# Editing a minibinder against single-stranded DNA-binding protein

The target is single-stranded DNA-binding protein, which coats and protects exposed DNA strands.

Target sequence: MSINVIVASGNIGKDAEQRWTQNQKCIASFSLPVKQGFGEREKTSWVKCMLFGAKAEKLPQYLTKGIKVTVTGEFVMEEWTDQNGGKRSQPVIIVNDIDFGSSGNKQATQQHSEPEPDYDPSIPF

The 65-residue starting minibinder: RPAADRARRLIAEGDYPELDRLADRILDEVVDRFDTADYDGSVSEDDREAARLGFIAWEIAEENQ

Modelled complex:
């Protein structure tokens, strides 16, 4: 039996997306910038966090640009081949739990979020 | 596995309206199991796979419509 647990924190770069199916089942997602390293060697990896069900219904109203969150969940690298034959991949966390950081609640000071880099919009998967 | 094969074909063919309908059906079937699993403490590997497939298929369809 393999262990698959990831814990990651970051300030989200844009509001979470919330979606409903035809039968009103709720899904939500947001991109989490996960940092590794220091200084000039610091690397940011954008990981797609997936929420289902009650969490997807209730939490997106709090998952706004600049909010610091910590997620726990299961990590998977999702892979597919696009219509041009290109191999694509996306790191994903299936969220089990989410905690909100206090730095995102400093309303009297300016929100201090890092901007999400502009990646090619055709890649988010 | 049949759903995953169909999603891959629809992505490769660029049939995004049908991919969107497939994603909707997959997600309808699986989302409630995540809520139930929170109650009983587990979600099967098949349900996790279906959830990933449905979500990714839906995002691809939305980005290309």
């Amino acid at each position: 039996m393999s262990i698959n647990v990831i814990v990651a924190s970051g300030n989200i770069g844009k509001d979470a997306e919330q979606r409903w199916t035809q039968n009103q089942k709720c899904i939500a997602s947001f991109s989490l910038p996960v940092k590794q390293g220091f200084g000039e060697r610091e690397k940011t990896s954008w990981v797609k966090c997936m929420l289902f069900g009650a969490k997807a219904e209730k939490l997106p109203q709090y998952l706004t640009k600049g909010i610091k969150v910590t997620v726990t969940g299961e990590f998977v690298m999702e892979e597919w081949t696009d219509q041009n034959g290109g191999k694509r991949s996306q790191p994903v966390i299936i969220v089990n739990d989410i905690d909100f950081g206090s730095s995102g609640n400093k309303q009297a000071t300016q929100q201090h979020s890092e901007p999400e880099p502009d990646y090619d919009p055709s890649i988010p998967f | 596995r049949p759903a995953a094969d169909r999603a891959r074909r629809l992505i490769a063919e660029g049939d995004y309206p049908e991919l969107d309908r497939l994603a909707d059906r997959i997600l309808d079937e699986v989302v409630d199991r995540f809520d139930t699993a929170d109650y009983d403490g587990s979600v099967s590997e098949d349900d996790r796979e279906a959830a990933r497939l449905g979500f990714i298929a839906w995002e691809i369809a939305e980005e290309n419509q």

The site lies mostly on the target's strands, where nonpolar Ile27, Met50, Phe52, Trp80 and Ile94 mix with charged Arg19, Lys25, Lys48, Glu74 and Glu78, alongside a loop carrying Gln22 and Asn23. The binder faces it mainly with helices 2 and 3.

All structures and outcomes here are computed predictions, not measurements. Each round makes one edit to the best design so far and is compared with that design.

## Round 1: I56M

Q: Binder Ile56, in helix 3, rests against target Glu78. What does a flexible methionine do here?

A: It gives a comparable predicted binder and is not kept. Met56 lies against target Trp80 instead, apparently an even trade.

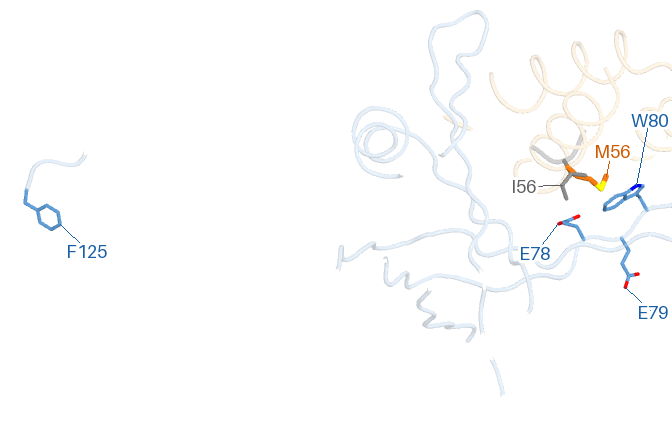
I56M, with the old side chain gray, the new one orange, and target residues, including Glu78 and Trp80, blue. Each close-up shows one of several predicted models, with close polar atoms joined by dashes; a bond that most other predictions lack is treated as absent in the text.

## Round 2: D40Y

Q: Asp40, in a binder loop, has no lasting contact with the target. Does tyrosine change anything?

A: The result is a better predicted binder, and D40Y is carried forward. Tyr40 meets target Val5, and binder Val31 now reaches target Phe52. The ring probably gives the loop useful nonpolar surface.

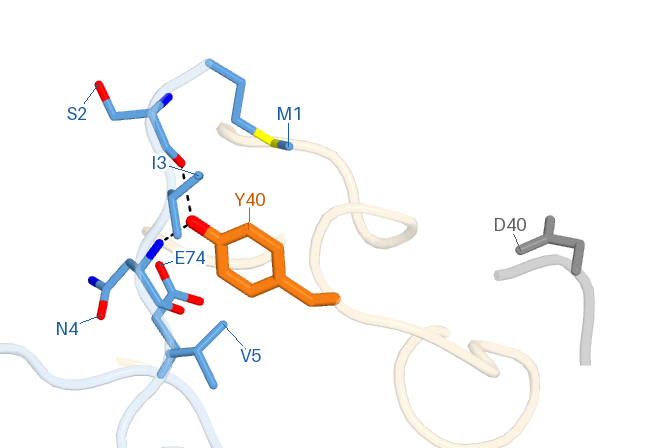
D40Y near target Val5 and Glu74, with the old binder laid onto the new pose.

## Round 3: A51M

Q: Binder Ala51, in helix 3, touches target Phe52. What if it grows into methionine?

A: Predicted binding is about the same, so alanine stays. Met51 still touches Phe52, but binder Val31 loses target Ile27 and Phe52, which may cancel any gain from the added bulk.

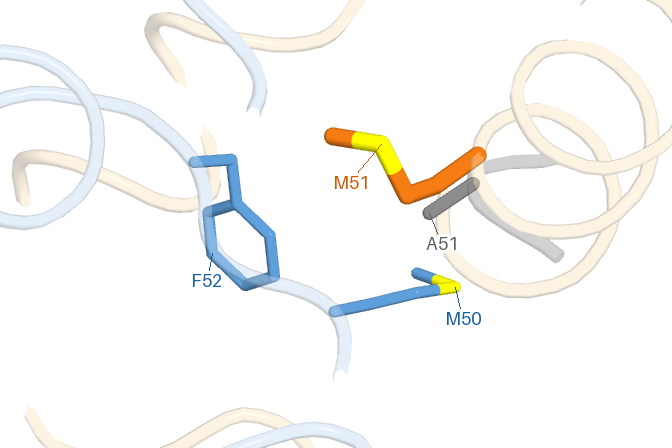
A51M beside target Met50 and Phe52.

## Round 4: I56Y

Q: Binder Ile56 now contacts both Glu78 and Trp80 of the target. How does tyrosine fare?

A: It makes a poorer predicted binder. Tyr56 presses against Trp80 and hydrogen-bonds to it, but leaves Glu78, while binder Val31 loses target Ile27 and Phe52. Since methionine is tolerated, the rigid ring may be what shifts the fit.

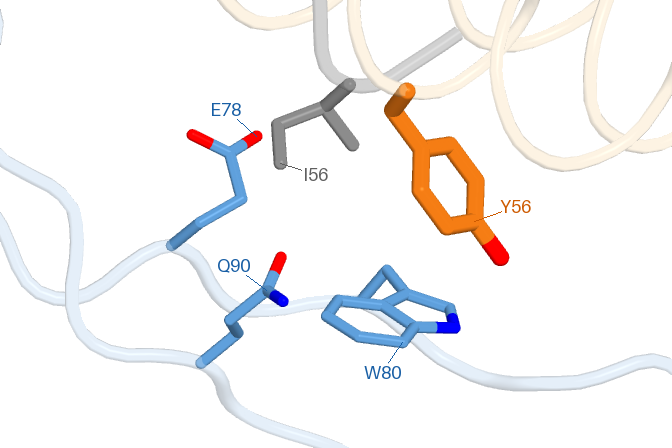
I56Y with target Glu78, Trp80 and Gln90.

## Round 5: Y40F

Q: The binder's loop residue Tyr40 lies against target Val5. What happens when phenylalanine removes its hydroxyl?

A: This is a similar predicted binder, and tyrosine remains. Phe40 settles against target Glu74 instead, suggesting that the ring matters more than the hydroxyl at this stage.

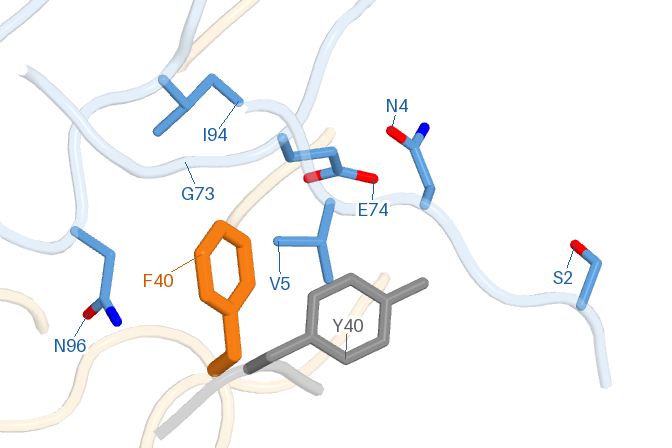
Y40F near target Val5, Glu74 and Asn96.

## Round 6: R52N

Q: In helix 3, binder Arg52 lies across target Val76, Glu78 and Ile94, forming a salt bridge with Glu78. What follows from a short, neutral asparagine?

A: Predicted binding hardly moves, and arginine stays. Asn52 touches Glu78 and hydrogen-bonds to it, perhaps making up for the lost charge pair.

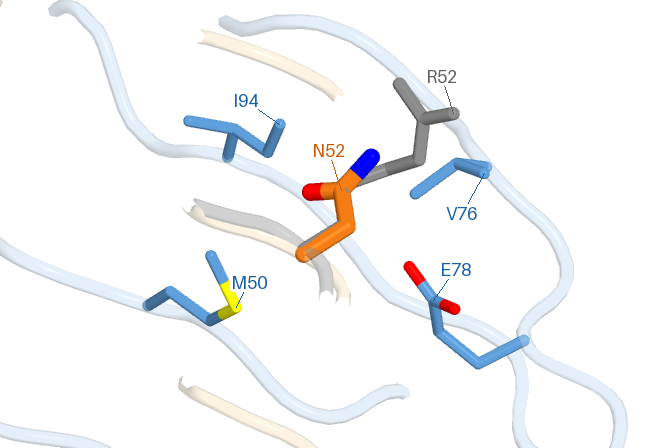
R52N with target Val76, Glu78 and Ile94.

## Round 7: E59D

Q: Binder Glu59, in helix 3, pairs with target Lys48 and hydrogen-bonds to target Gln90. Does shortening it to aspartate matter?

A: The two designs are much alike as predicted binders, so the edit is set aside. Asp59 loses Gln90 and sits near the like-charged target Glu17, but keeps the Lys48 salt bridge, which may be enough.

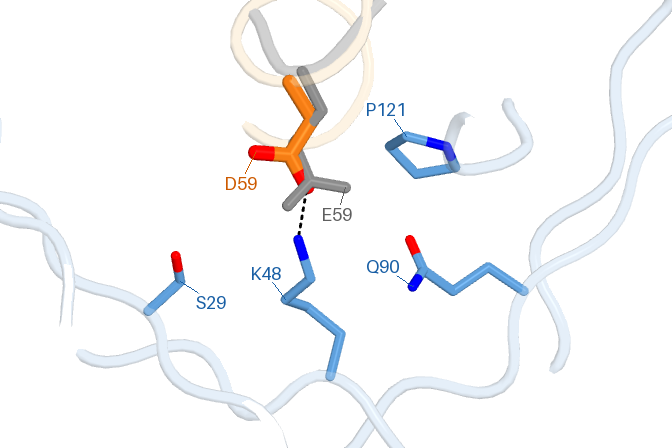
E59D near target Ser29, Lys48 and Gln90.

## Round 8: F34L

Q: Binder Phe34, in helix 2, leans on target Phe52 and Ile94. How does the smaller leucine compare?

A: Leucine yields a better predicted binder, and F34L joins D40Y. Leu34 touches only Phe52, while binder Tyr40 picks up target Glu74. The contacts do not readily explain the gain, though leucine may fit more easily.

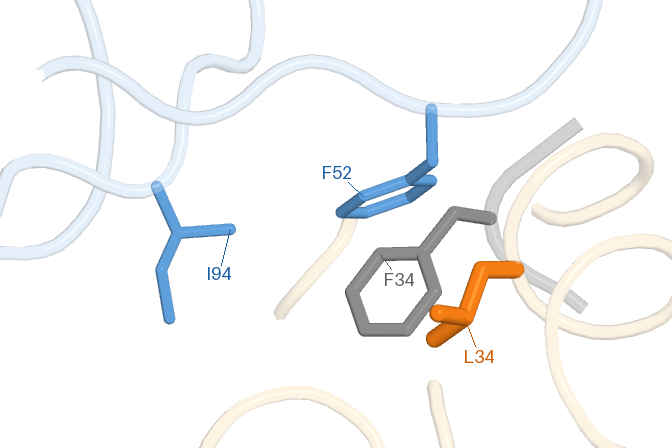
F34L beside target Phe52 and Ile94.

## Round 9: F55Y

Q: In helix 3, binder Phe55 covers target Ser29, Lys48 and Met50. What does adding a hydroxyl do?

A: The design becomes a poorer predicted binder. Tyr55 keeps Lys48 and Met50 but loses Ser29. Its hydroxyl makes no hydrogen bond to the target, so it may be giving up water for nothing in return.

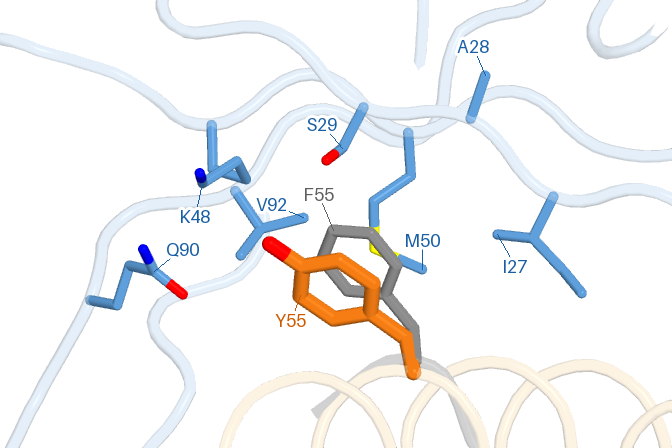
F55Y among target Ser29, Lys48 and Met50.

## Round 10: D32S

Q: Binder Asp32, in helix 2, forms a salt bridge with target Lys25. What is the effect of serine?

A: A poorer predicted binder results. Ser32 only grazes Lys25, and binder Asp35 loses its hold on target Gly53 and Ala54. The charge pair likely steadies this stretch of helix.

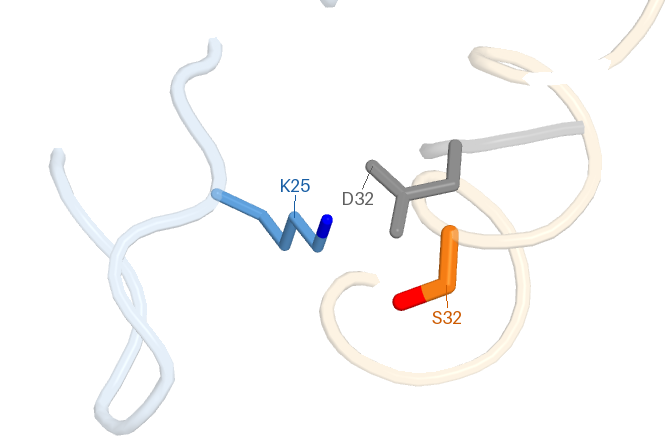
D32S beside target Lys25.

## Round 11: D28K

Q: From helix 2, binder Asp28 hydrogen-bonds to target Thr21 and Asn23, including the Asn23 backbone. What if lysine reverses its charge?

A: This is a far poorer predicted binder. The complex has no reliable arrangement, so new contacts cannot be read. Lysine's side chain is long and cannot accept hydrogen bonds, which probably dismantles the network.

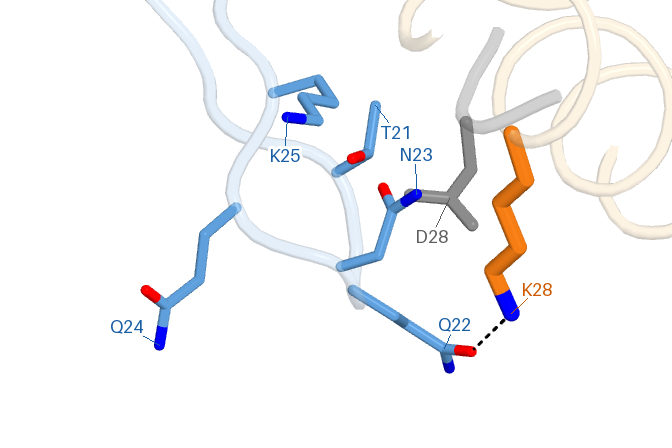
D28K near target Thr21, Asn23 and Lys25.

## Round 12: R48I

Q: Binder Arg48, in helix 3, makes a salt bridge to target Glu74. How does a nonpolar isoleucine do?

A: It gives a much poorer predicted binder, whose placement on the target is uncertain. Isoleucine has neither arginine's reach nor its charge, so the likely cause is the loss of an anchor at Glu74.

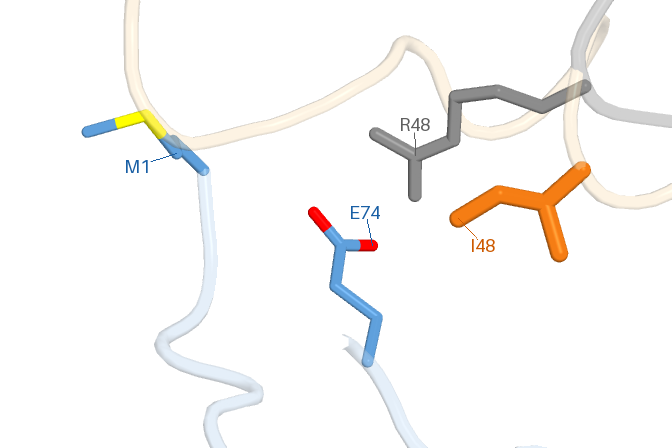
R48I with target Met1 and Glu74.

## Round 13: D20Y

Q: In the best design so far, Asp20 of helix 2 forms a salt bridge with target Arg19. What does tyrosine bring?

A: The variant is a poorer predicted binder. Tyr20 finds no stable partner. Binder Arg8 gains a salt bridge to target Glu78, but this apparently fails to offset the loss at Arg19.

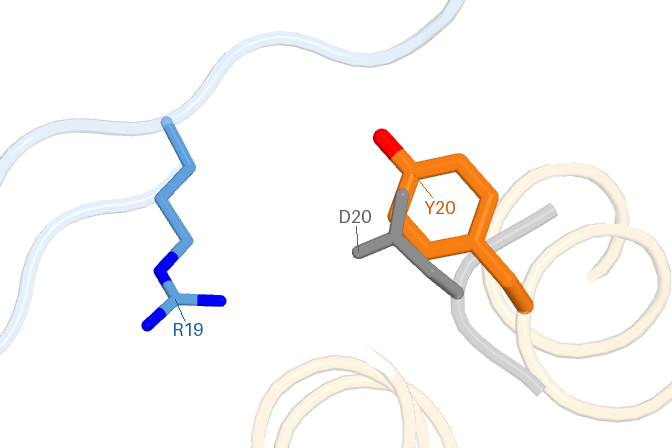
D20Y beside target Arg19.

## Round 14: D24T

Q: Binder Asp24, in helix 2, pairs with target Arg19, touches target Thr21 and hydrogen-bonds to the backbone of target Gln22. What happens with threonine?

A: Threonine leaves a poorer predicted binder. Thr24 merely brushes Thr21 and Gln22, suggesting that both polar interactions rely on the carboxylate.

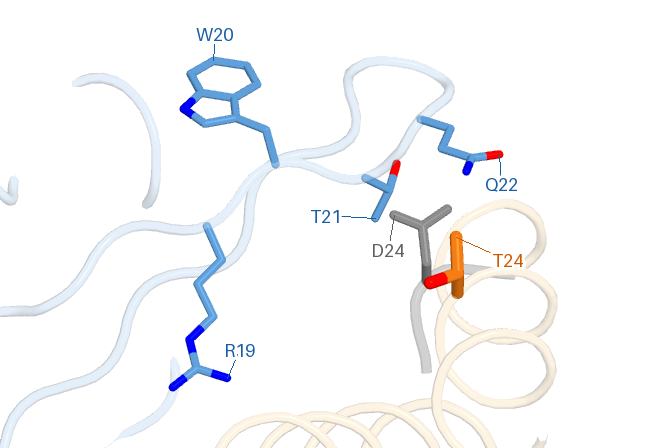
D24T with target Arg19, Thr21 and Gln22.

## Round 15: D35Y

Q: Binder Asp35, in helix 2, sits on target Gly53 and Ala54 and hydrogen-bonds to the Ala54 backbone. How does tyrosine compare?

A: It produces a poorer predicted binder. Tyr35 still touches both and adds a hydrogen bond to target Glu57, but the backbone bond is gone. That compact interaction seems worth more than the extra reach.

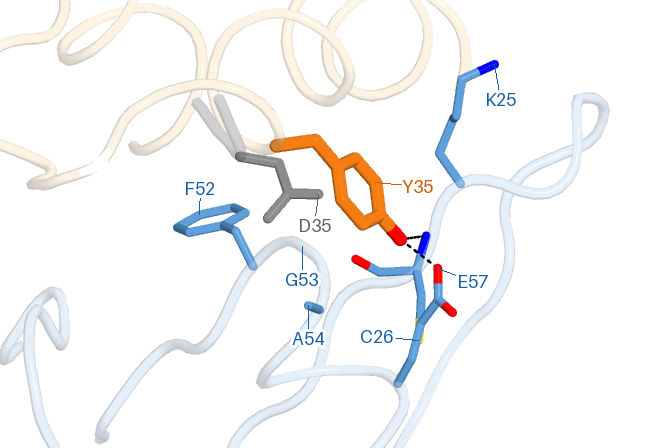
D35Y near target Gly53, Ala54 and Glu57.

## Round 16: V31F

Q: Binder Val31, in helix 2, contacts target Lys25, Ile27 and Phe52. What does the larger phenylalanine do?

A: The outcome is a far poorer predicted binder, with no dependable position on the target. The ring probably overfills a space suited to valine.

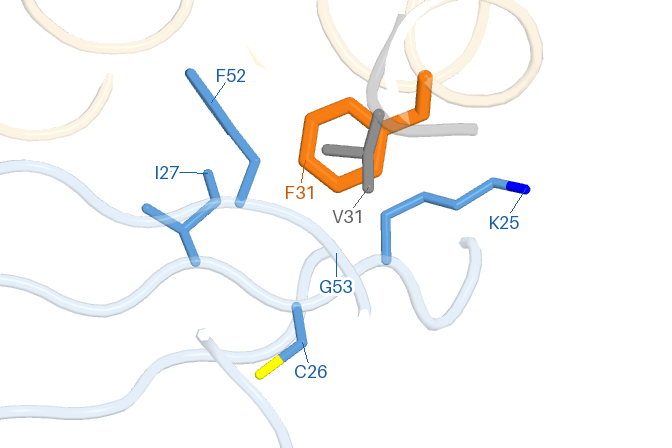
V31F among target Lys25, Ile27 and Phe52.

## Round 17: D20R

Q: Binder Asp20 still pairs with target Arg19. What if it becomes arginine?

A: That makes a poorer predicted binder. Arg20 only skims target Trp20, and binder Asp24 loses its bond to the backbone of target Gln22. As with tyrosine, losing the acid near Arg19 is the likely cost, here perhaps with added repulsion.

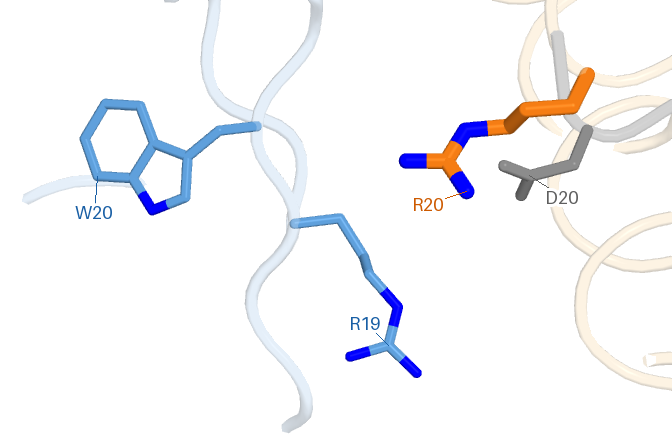
D20R beside target Arg19 and Trp20.

## Round 18: L53I

Q: Binder Leu53, in helix 3, makes no consistent target contact. Does its isomer, isoleucine, behave differently?

A: It gives a better predicted binder, and L53I is kept. Ile53 nestles against target Glu78 and Trp80, while binder Arg8 engages Glu78 and the backbone of target Glu79. The altered branching may seat this edge more closely, although binder Asp20 loses its salt bridge.

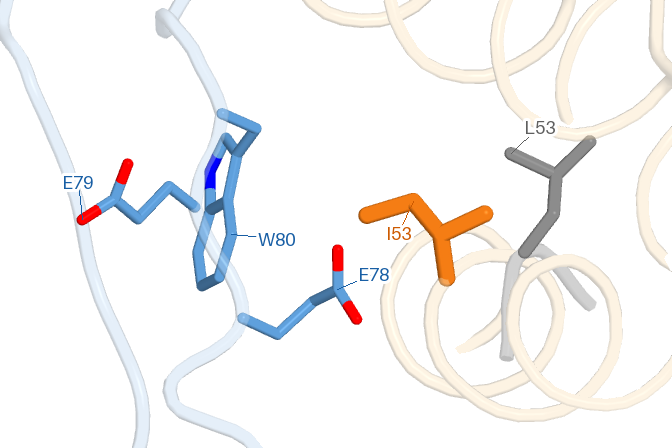
L53I with target Glu78, Glu79 and Trp80.

## Round 19: F55Y

Q: With L53I in place, binder Phe55 touches target Ile27, Ala28, Ser29 and Met50. How does tyrosine fare in this setting?

A: This time it makes a better predicted binder and is kept. Tyr55 hydrogen-bonds to Ser29 and contacts target Arg19, Ile27, Lys48 and Met50. L53I may have shifted the fit enough to give the hydroxyl the partner it lacks in round 9.

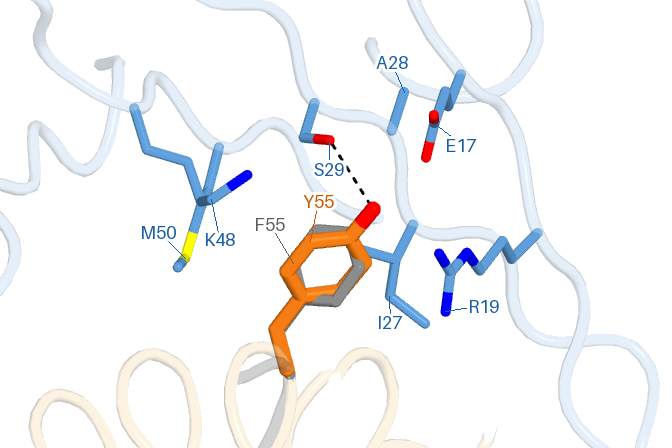
F55Y among target Arg19, Ile27, Ser29, Lys48 and Met50.

## D40Y/F34L/L53I/F55Y

The best design overall carries D40Y/F34L/L53I/F55Y. It is a far better predicted binder than the start, with a confidently modelled interface. Its Tyr40 now lies against target Phe52, Ile94, Val95 and Asn96 and hydrogen-bonds to the Phe52 backbone.

Final sequence: RPAADRARRLIAEGDYPELDRLADRILDEVVDRLDTADYYGSVSEDDREAARIGYIAWEIAEENQ

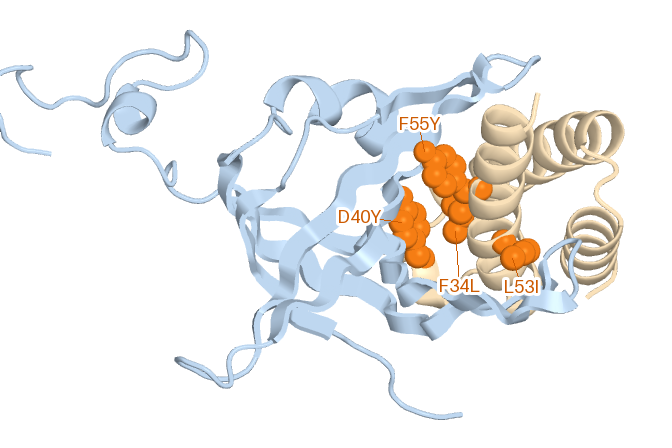
The whole final complex, with the target pale blue, the binder pale orange, and side chains that differ from the start as orange spheres.

## What this target wants from a binder

Along binder helix 2, the predictions favor aspartates: above all Asp28 for target Thr21 and Asn23, then Asp20 and Asp24 near target Arg19, Asp32 for target Lys25, and Asp35 for the backbone of target Ala54. Among them, the binder's modest nonpolar Val31 and Leu34 suit target Phe52, and the following loop does best with an aromatic ring at position 40.

On helix 3, they favor Arg48 opposite target Glu74, Ile53 against target Trp80, and Tyr55 provided its hydroxyl can reach target Ser29. Binder positions 51, 52 and 59 tolerate the edits tried, and 56 accepts methionine.

The predictions most strongly disfavor lysine at binder position 28, phenylalanine at 31 and isoleucine at 48. They also argue against tyrosine at 56 and against giving up the other helix 2 aspartates that face the target.